The binder covers a surface of its target, a bacterial CinA C-terminal domain-containing protein, where helices meet strands and loops, and leucines lie among polar and charged side chains. It is an 84-residue minibinder that reaches this surface mainly through its own strands.

Target sequence: MYLDKIEILKEELHLLLIESDYKISFAESCTGGLVQKSITDISGSSSYFEGGFVTYSNRIKHKILGVSMDTLDNHGAVSSQCALEMALGVNRITDANIAVSITGIAGPTGGTVSKPVGTVWFGFYLGGNISTEKRVFKGDRLEVRNQSLLFVLDELIKFIKKGE

Starting binder: MSEKVSFDHEGLNVRASIKIHAGHFIATARVFDEDGNEVMVILLHARKKGPVKIVYANSDDRELVDQIADRLKAAVRAFRRANQ

Predicted complex (target, then binder):
């Protein structure tokens, strides 16, 4: 069901981006590169895709994207603070004017009471503004990752259409 | 570069850090009750110029969040002026 919707949204986002001056980039963790792969599946995406990162460990989030150790120690990688810092970090490195971060717990392990399996934080640097979003997705590891992708595609489409 | 700020607000102890990350000003406040339990976290962001905004708070008490944030925004603006 959502896989068919993902393919529809990928095409819609592509058409919106090629008509824009936007450059996009991503800082992925729990999605493992799925978002960036999905963006680049479409021929011509190099016109708006600058590049991005899969910062899977805390060390690499810190080293590459500049996520502070204080954030990681006090709030964890799956937090509003980390998602915000990841998105701002990838924006700084790539100069992309749309930057999205994804950090979460895809499972089957790694959940806690306060952050159950399926918890995913997103950072959205859109139009010079930073925001963060949390979702707790149901399903297995692949389903959490695919729902994360769907959410990102939908939010980007909404943003670009709102600026029309 | 970073700065720590703390104050009391209506029986709550607010402890915040303000830092520069990727050219942006970020403040994270942890709010504690009289028993020392963390009851709220507030995340603030500002550019080099322009307003200080709340990005996230894990509380539905919007009036309390706004009251605490207003004091934090003043601290963020002061930190930004000192680090221009």
């Amino acid at each position: 069901m959502y896989l068919d919707k993902i393919e529809i949204l990928k095409e819609e986002l592509h058409l919106l981006l090629i008509e824009s001056d936007y450059k996009i980039s991503f800082a992925e963790s729990c999605t493992g590169g799925l978002v960036q792969k999905s963006i680049t599946d479409i021929s011509g995406s190099s016109s708006y895709f600058e590049g991005g990162f899969v910062t899977y460990s805390n060390r690499i989030k810190h080293k590459i994207l500049g996520v502070s150790m204080d954030t990681l120690d006090n709030h964890g990688a799956v937090s509003s603070q980390c998602a915000l810092e990841m998105a701002l970090g990838v924006n700084r490195i790539t100069d992309a004017n749309i930057a999205v971060s994804i950090t979460g717990i895809a499972g089957p392990t790694g959940g806690t009471v306060s952050k159950p399996v399926g918890t995913v934080w997103f950072g959205f640097y859109l139009g010079g503004n930073i925001s963060t979003e949390k979702r707790v997705f149901k399903g297995d590891r692949l389903e959490v990752r695919n729902q994360s992708l769907l959410f990102v595609l939908d939010e980007l489409i909404k943003f670009i259409k709102k600026g029309e | 570069m970073s700065e720590k700020v703390s104050f009391d607000h209506e029986g709550l102890n607010v402890r915040a850090s303000i830092k520069i990350h990727a050219g942006h000003f970020i403040a994270t406040a942890r709010v504690f009750d009289e028993d020392g339990n963390e009851v709220m976290v507030i995340l603030l962001h500002a550019r080099k110029k322009g307003p200080v905004k709340i990005v996230y708070a894990n509380s539905d008490d919007r009036e309390l969040v706004d009251q605490i944030a207003d004091r934090l925004k003043a601290a963020v603006r002061a930190f930004r002026r000192a680090n221009q």

All structures and binding outcomes here are computed, not measured. Swaps are always in the binder, and each design is made from, and compared with, the best design so far.

## Design 1

What happens with R47Y and V55Q, given that R47 hydrogen-bonds to the backbone of target G128 and V55 rests against target L84, S131 and T132? The result is a large predicted loss, with no reliable placement of the binder. Glutamine may be too polar beside the leucine, but either swap could be responsible.

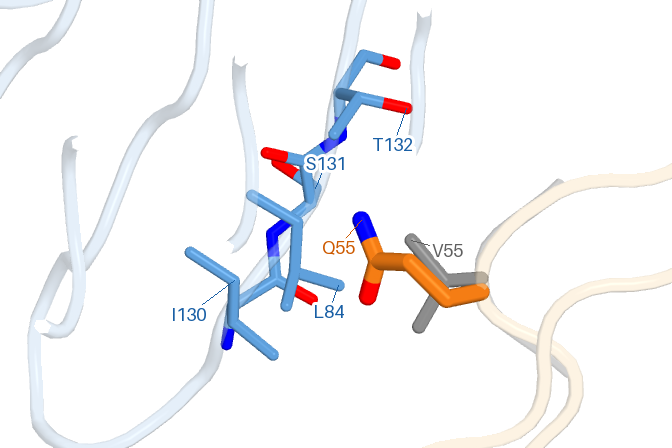
V55Q overlaid on the earlier pose near target L84 and S131, with the old side chain gray, the new one orange and target residues blue. Throughout, dashed lines are the polar contacts of just the one model drawn; the description keeps to bonds found in a majority of the models.

## Design 2

How do H24L, R47M and V55T fare, replacing residues that touch target L88, G128 and L84, respectively? They are strongly disfavored by the calculation, and the complex becomes uncertain. Methionine cannot make arginine's side-chain hydrogen bond, one of several possible causes.

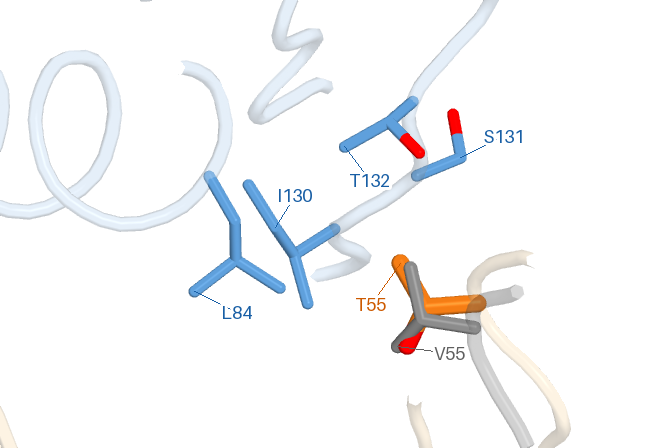
V55T beside target L84, I130, S131 and T132.

## Design 3

K53 only grazes target N129, while Y56 lies against target S80 and W121, so what do K53Y and Y56W do? Predicted binding is greatly reduced. Y53 gains a hydrogen bond to the backbone of target I130 and W56 keeps both partners, so the contacts do not explain the loss.

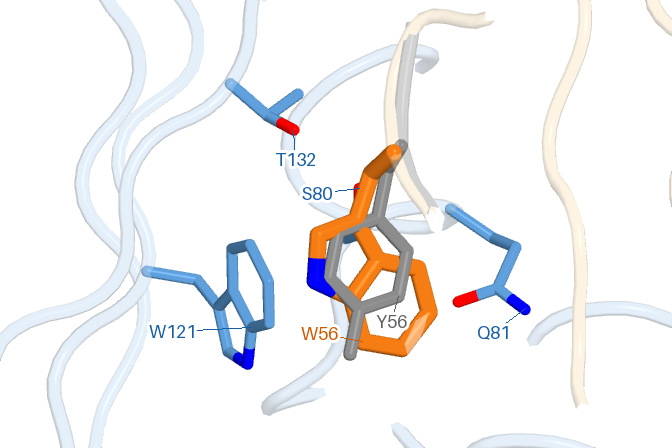
Y56W beside target S80 and W121.

## Design 4

What follows from K19H, K53R and A75H? K19 hydrogen-bonds to target S68 and T71 and forms a salt bridge with target E85; K53 grazes target N129, and A75, in a binder helix, has no steady target partner.

The design is predicted to bind more tightly, and all three swaps carry forward. H19 hydrogen-bonds to target E85, which binder I26 now also touches, while binder R53 and H75 add no contacts. Histidine at 19 may let the strands sit closer, though no swap is tested alone.

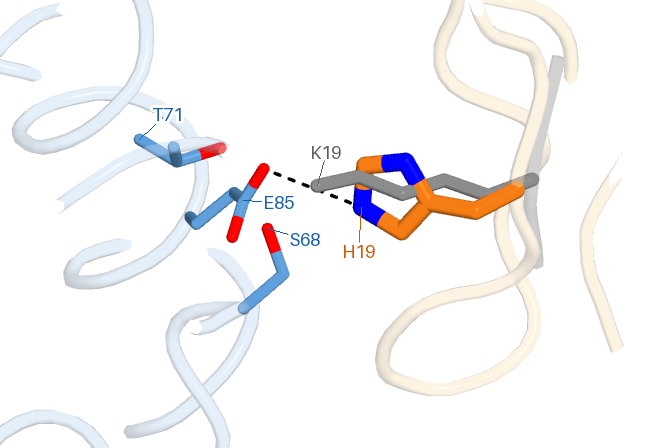
K19H beside target S68, T71 and E85.

## Design 5

What about H21N and H45D, where H21 hydrogen-bonds to the target backbone at G66 and E85, and H45 leans on target I130? The pair is expected to hurt badly, and no dependable binding arrangement emerges. Asparagine may not span the backbone groups, or aspartate's charge may sit poorly against isoleucine.

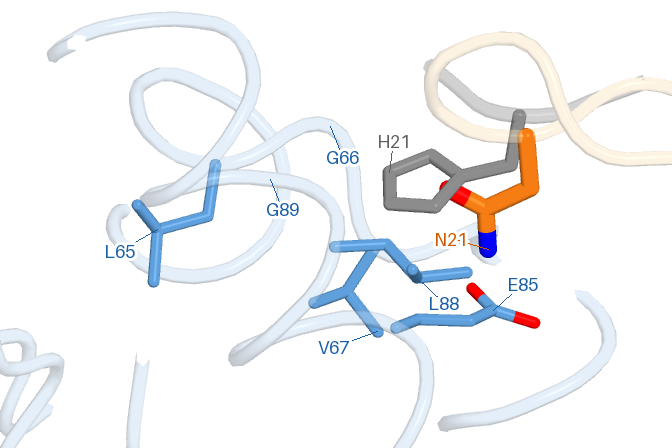
H21N overlaid on the earlier pose near target G66 and E85.

## Design 6

Does S17V matter, at a strand position with no steady target contact? It brings a large predicted loss and leaves the binder's position unresolved. Serine's contacts offer no explanation.

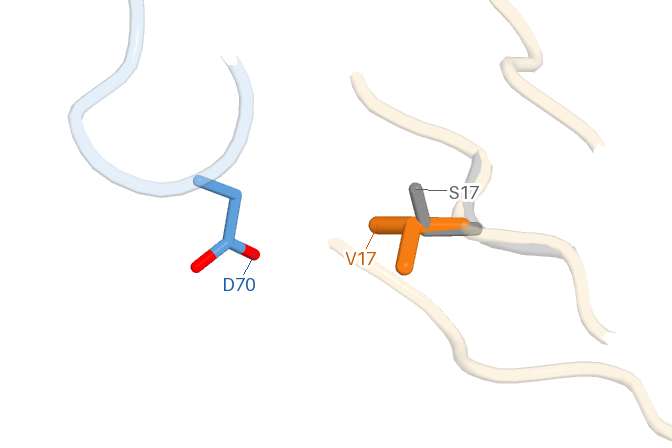
S17V overlaid on the earlier pose near target D70.

## Design 7

How does L43Q fare where leucine nestles against target S80, Q81 and L84? The design is predicted to bind more weakly. Q43 hydrogen-bonds to target S80 and still touches the other two, but the bond probably does not repay the cost of taking a polar amide out of water.

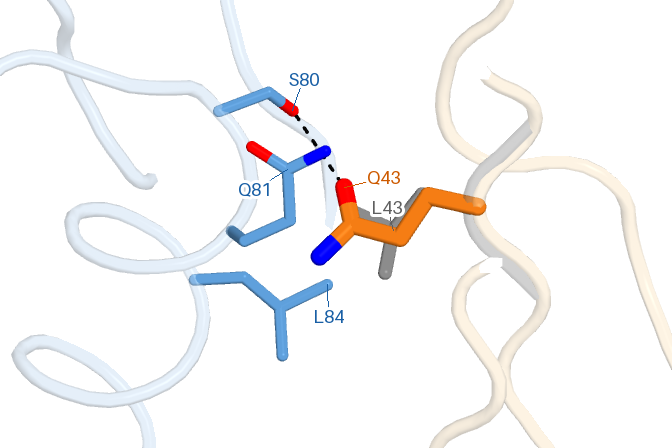
L43Q beside target S80, Q81 and L84.

## Design 8

What comes of A29S, where the strand alanine has no lasting target contact? Predicted binding is improved, and the swap is kept. S29 only brushes target H75; binder R30 gains contact with target N74, while binder T28 leaves target H75. A small shift of the strand may be the cause.

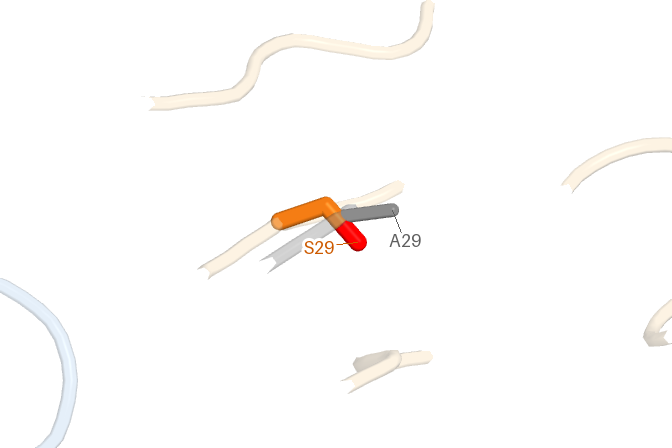
A29S, with no target residue close enough to draw.

## Design 9

What do H21L, R30F and R47F do together? H21 bonds to the target backbone, R30 rests on target N74 and H75, and R47 here hydrogen-bonds to target Y125 and G128. The calculation strongly disfavors the set and finds no convincing pose. None of the new side chains can hydrogen-bond, which may matter at these polar sites.

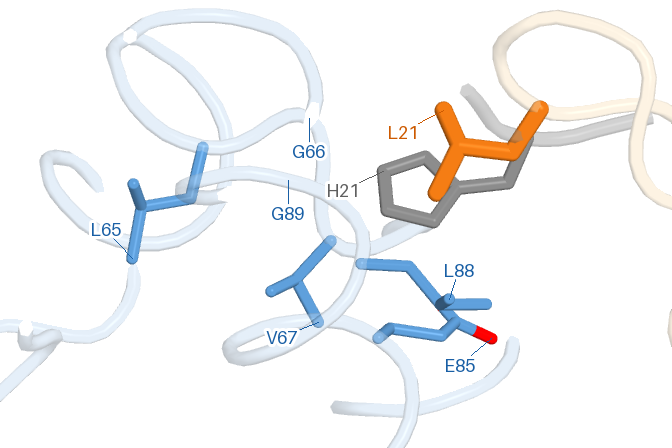
H21L overlaid on the earlier pose near target G66, E85 and L88.

## Design 10

With I26 against target L84 and E85, H45 against target I130, and R47 bonded to target Y125 and G128, how do I26Y, H45N and R47Y fare? Predicted binding is sharply reduced, and the new contacts are uncertain. Crowding by Y26 or loss of arginine's bonds could contribute.

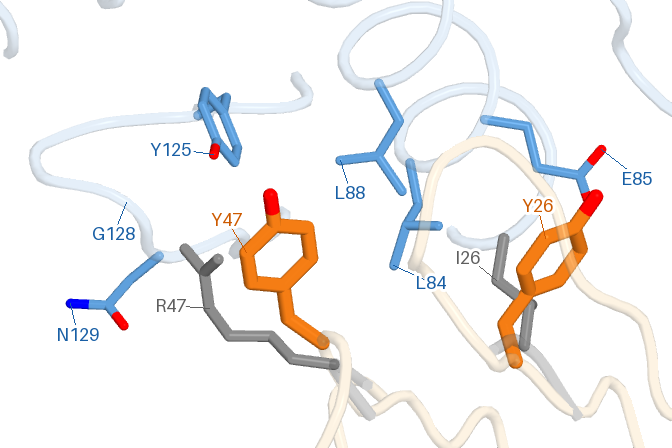
I26Y and R47Y overlaid on the earlier pose near target L84, E85, Y125 and G128.

## Design 11

What happens when I26N and L43V replace two residues that touch target L84? The predicted loss is large, with no trustworthy model of the complex. One side chain turns polar and the other shortens, plausibly leaving the target leucine less well covered.

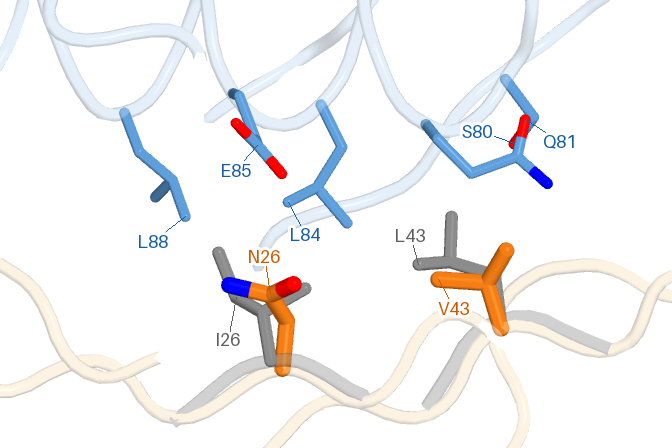
I26N and L43V overlaid on the earlier pose near target Q81, L84 and E85.

## Design 12

What does Y56F do by removing the hydroxyl from the ring that meets target S80 and W121? It is expected to hurt greatly, and the binder has no clear placement. The hydroxyl seems to matter, although no modelled hydrogen bond to the target explains why.

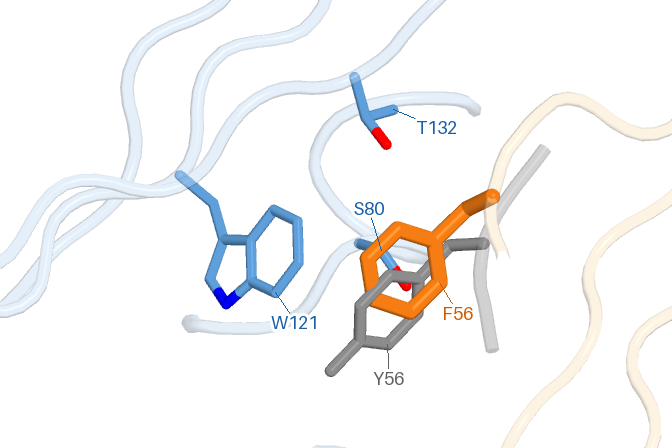
Y56F beside target S80, W121 and T132.

## Design 13

How do S17V and V41T fare, now that S17 skims target D70 and V41 sits against target H75? They give a predicted gain, and both join the best design so far. V17 presses against target D70, and T41 hydrogen-bonds to target Q81. Binder T28 regains target H75, while binder K4 loses a salt bridge to target D70.

Threonine keeps valine's shape and adds a hydroxyl, which likely suits the glutamine. S17V alone was strongly disfavored, but that design also lacked A29S, so the credit cannot go to V41T alone.

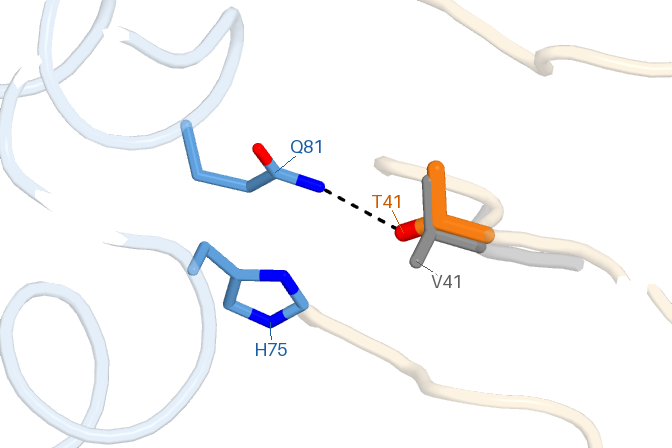
V41T beside target H75 and Q81.

## Design 14

What is the effect of H21W, at the histidine bonded to the backbone of target G66 and E85? The design is predicted to bind far more weakly. W21 still bonds to both residues and also touches target L88 and G89, and binder V55 reaches target I130. However, binder V17, H19 and A22 lose contact with target D70, S68 and L88, respectively, suggesting that the larger ring lifts its neighbors away.

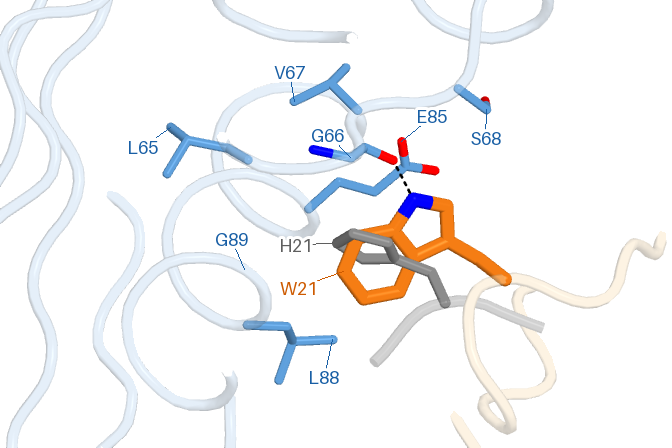
H21W beside target G66, E85, L88 and G89.

## Design 15

What about L43G and R47M, where L43 covers target S80, Q81 and L84, and R47 bonds to target G128? They are heavily disfavored by the calculation, which settles on no firm pose. Glycine probably leaves a cavity and methionine forfeits the bond, but their shares are unknown.

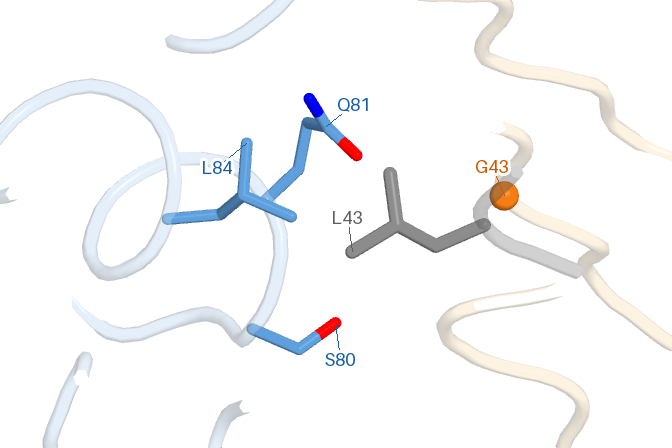
L43G beside target S80, Q81 and L84.

## Design 16

How does S29L fare where serine lightly touches target H75? Predicted binding is much reduced. L29 has no steady target partner, binder V17 loses target D70, and binder R30 loses its hydrogen bond and packing with target N74. There may be room here only for a small side chain.

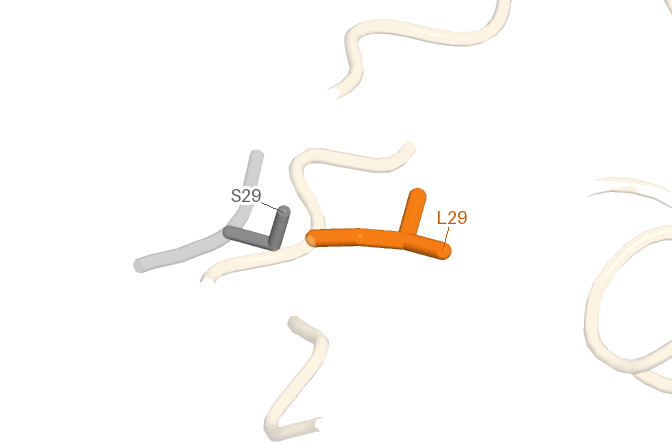
S29L, with no target residue near enough to show.

## Design 17

What results from I26V, trimming the side chain that meets target L84 and E85? Predicted binding is essentially unchanged, and I26 stays. V26 keeps target L84 but loses target E85, while binder H21 picks up target L88. Nonpolar contact with the leucine may be what counts most here.

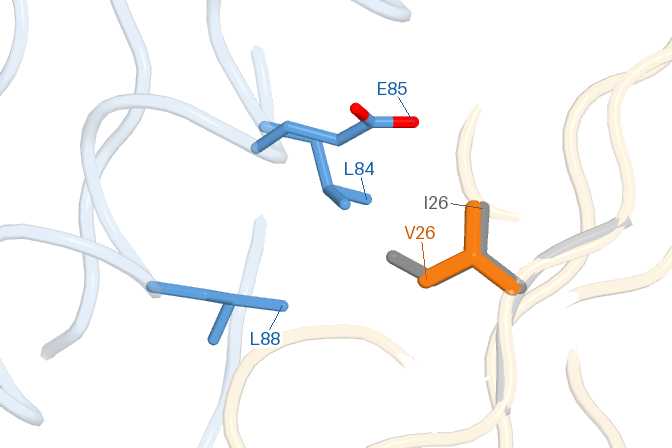
I26V beside target L84, E85 and L88.

## Design 18

What do A22E, R30T and L43H bring? A22, in a loop, touches target L88 and R92; R30 bonds to target N74 and rests on target H75; L43 covers target S80, Q81 and L84. A large predicted loss follows, without a reliable pose. Added polarity beside the target leucines, or threonine's short reach, could be responsible.

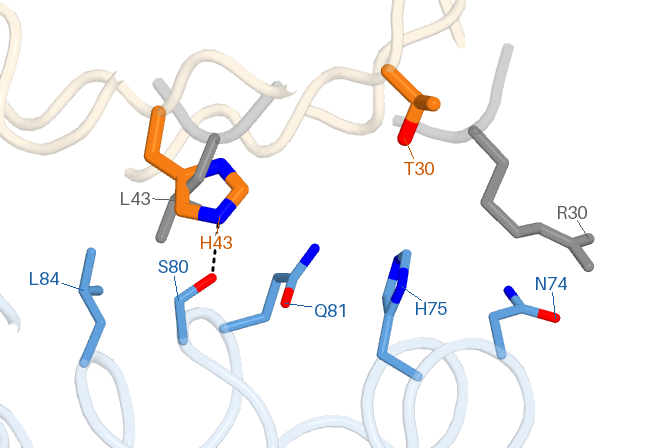
L43H and R30T beside target N74, H75, S80, Q81 and L84.

## The resulting binder

Design 13 is the best overall. It carries S17V, K19H, A29S, V41T, K53R and A75H, and is predicted to bind far more tightly than the start, with a confidently modelled interface.

Final binder: MSEKVSFDHEGLNVRAVIHIHAGHFIATSRVFDEDGNEVMTILLHARKKGPVRIVYANSDDRELVDQIADRLKAHVRAFRRANQ

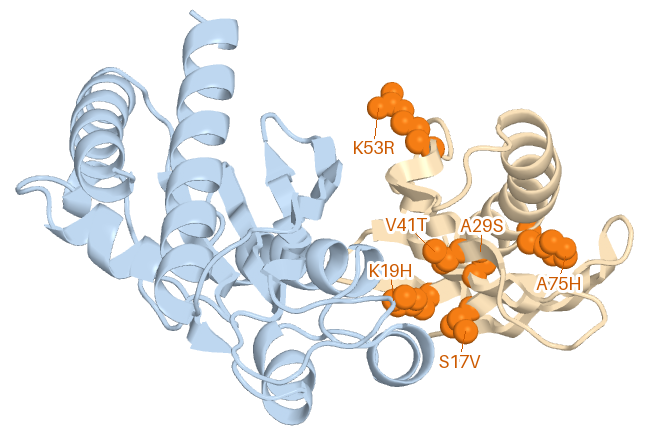
The final complex, with the target pale blue, the binder pale orange and side chains that differ from the start as orange spheres.

## What this target wants

The predictions favor nonpolar cover for target L84: leucine at binder position 43, isoleucine or valine at 26, and probably valine at 55. Around this core, they favor hydrogen bonds from binder H21 to the target backbone, H19 to target E85, and T41 to target Q81, though the last two arrive with other swaps. They also favor tyrosine at 56, against target S80 and W121, and serine at 29.

Binder R30, H45 and R47, which meet target N74, I130 and G128, seem worth keeping, although they are only ever replaced in combinations. The calculation argues against bulk at binder positions 21 and 29, polar side chains over target L84, and removal of the Y56 hydroxyl. An added contact need not improve predicted binding, especially if it buries a polar group or displaces its neighbors.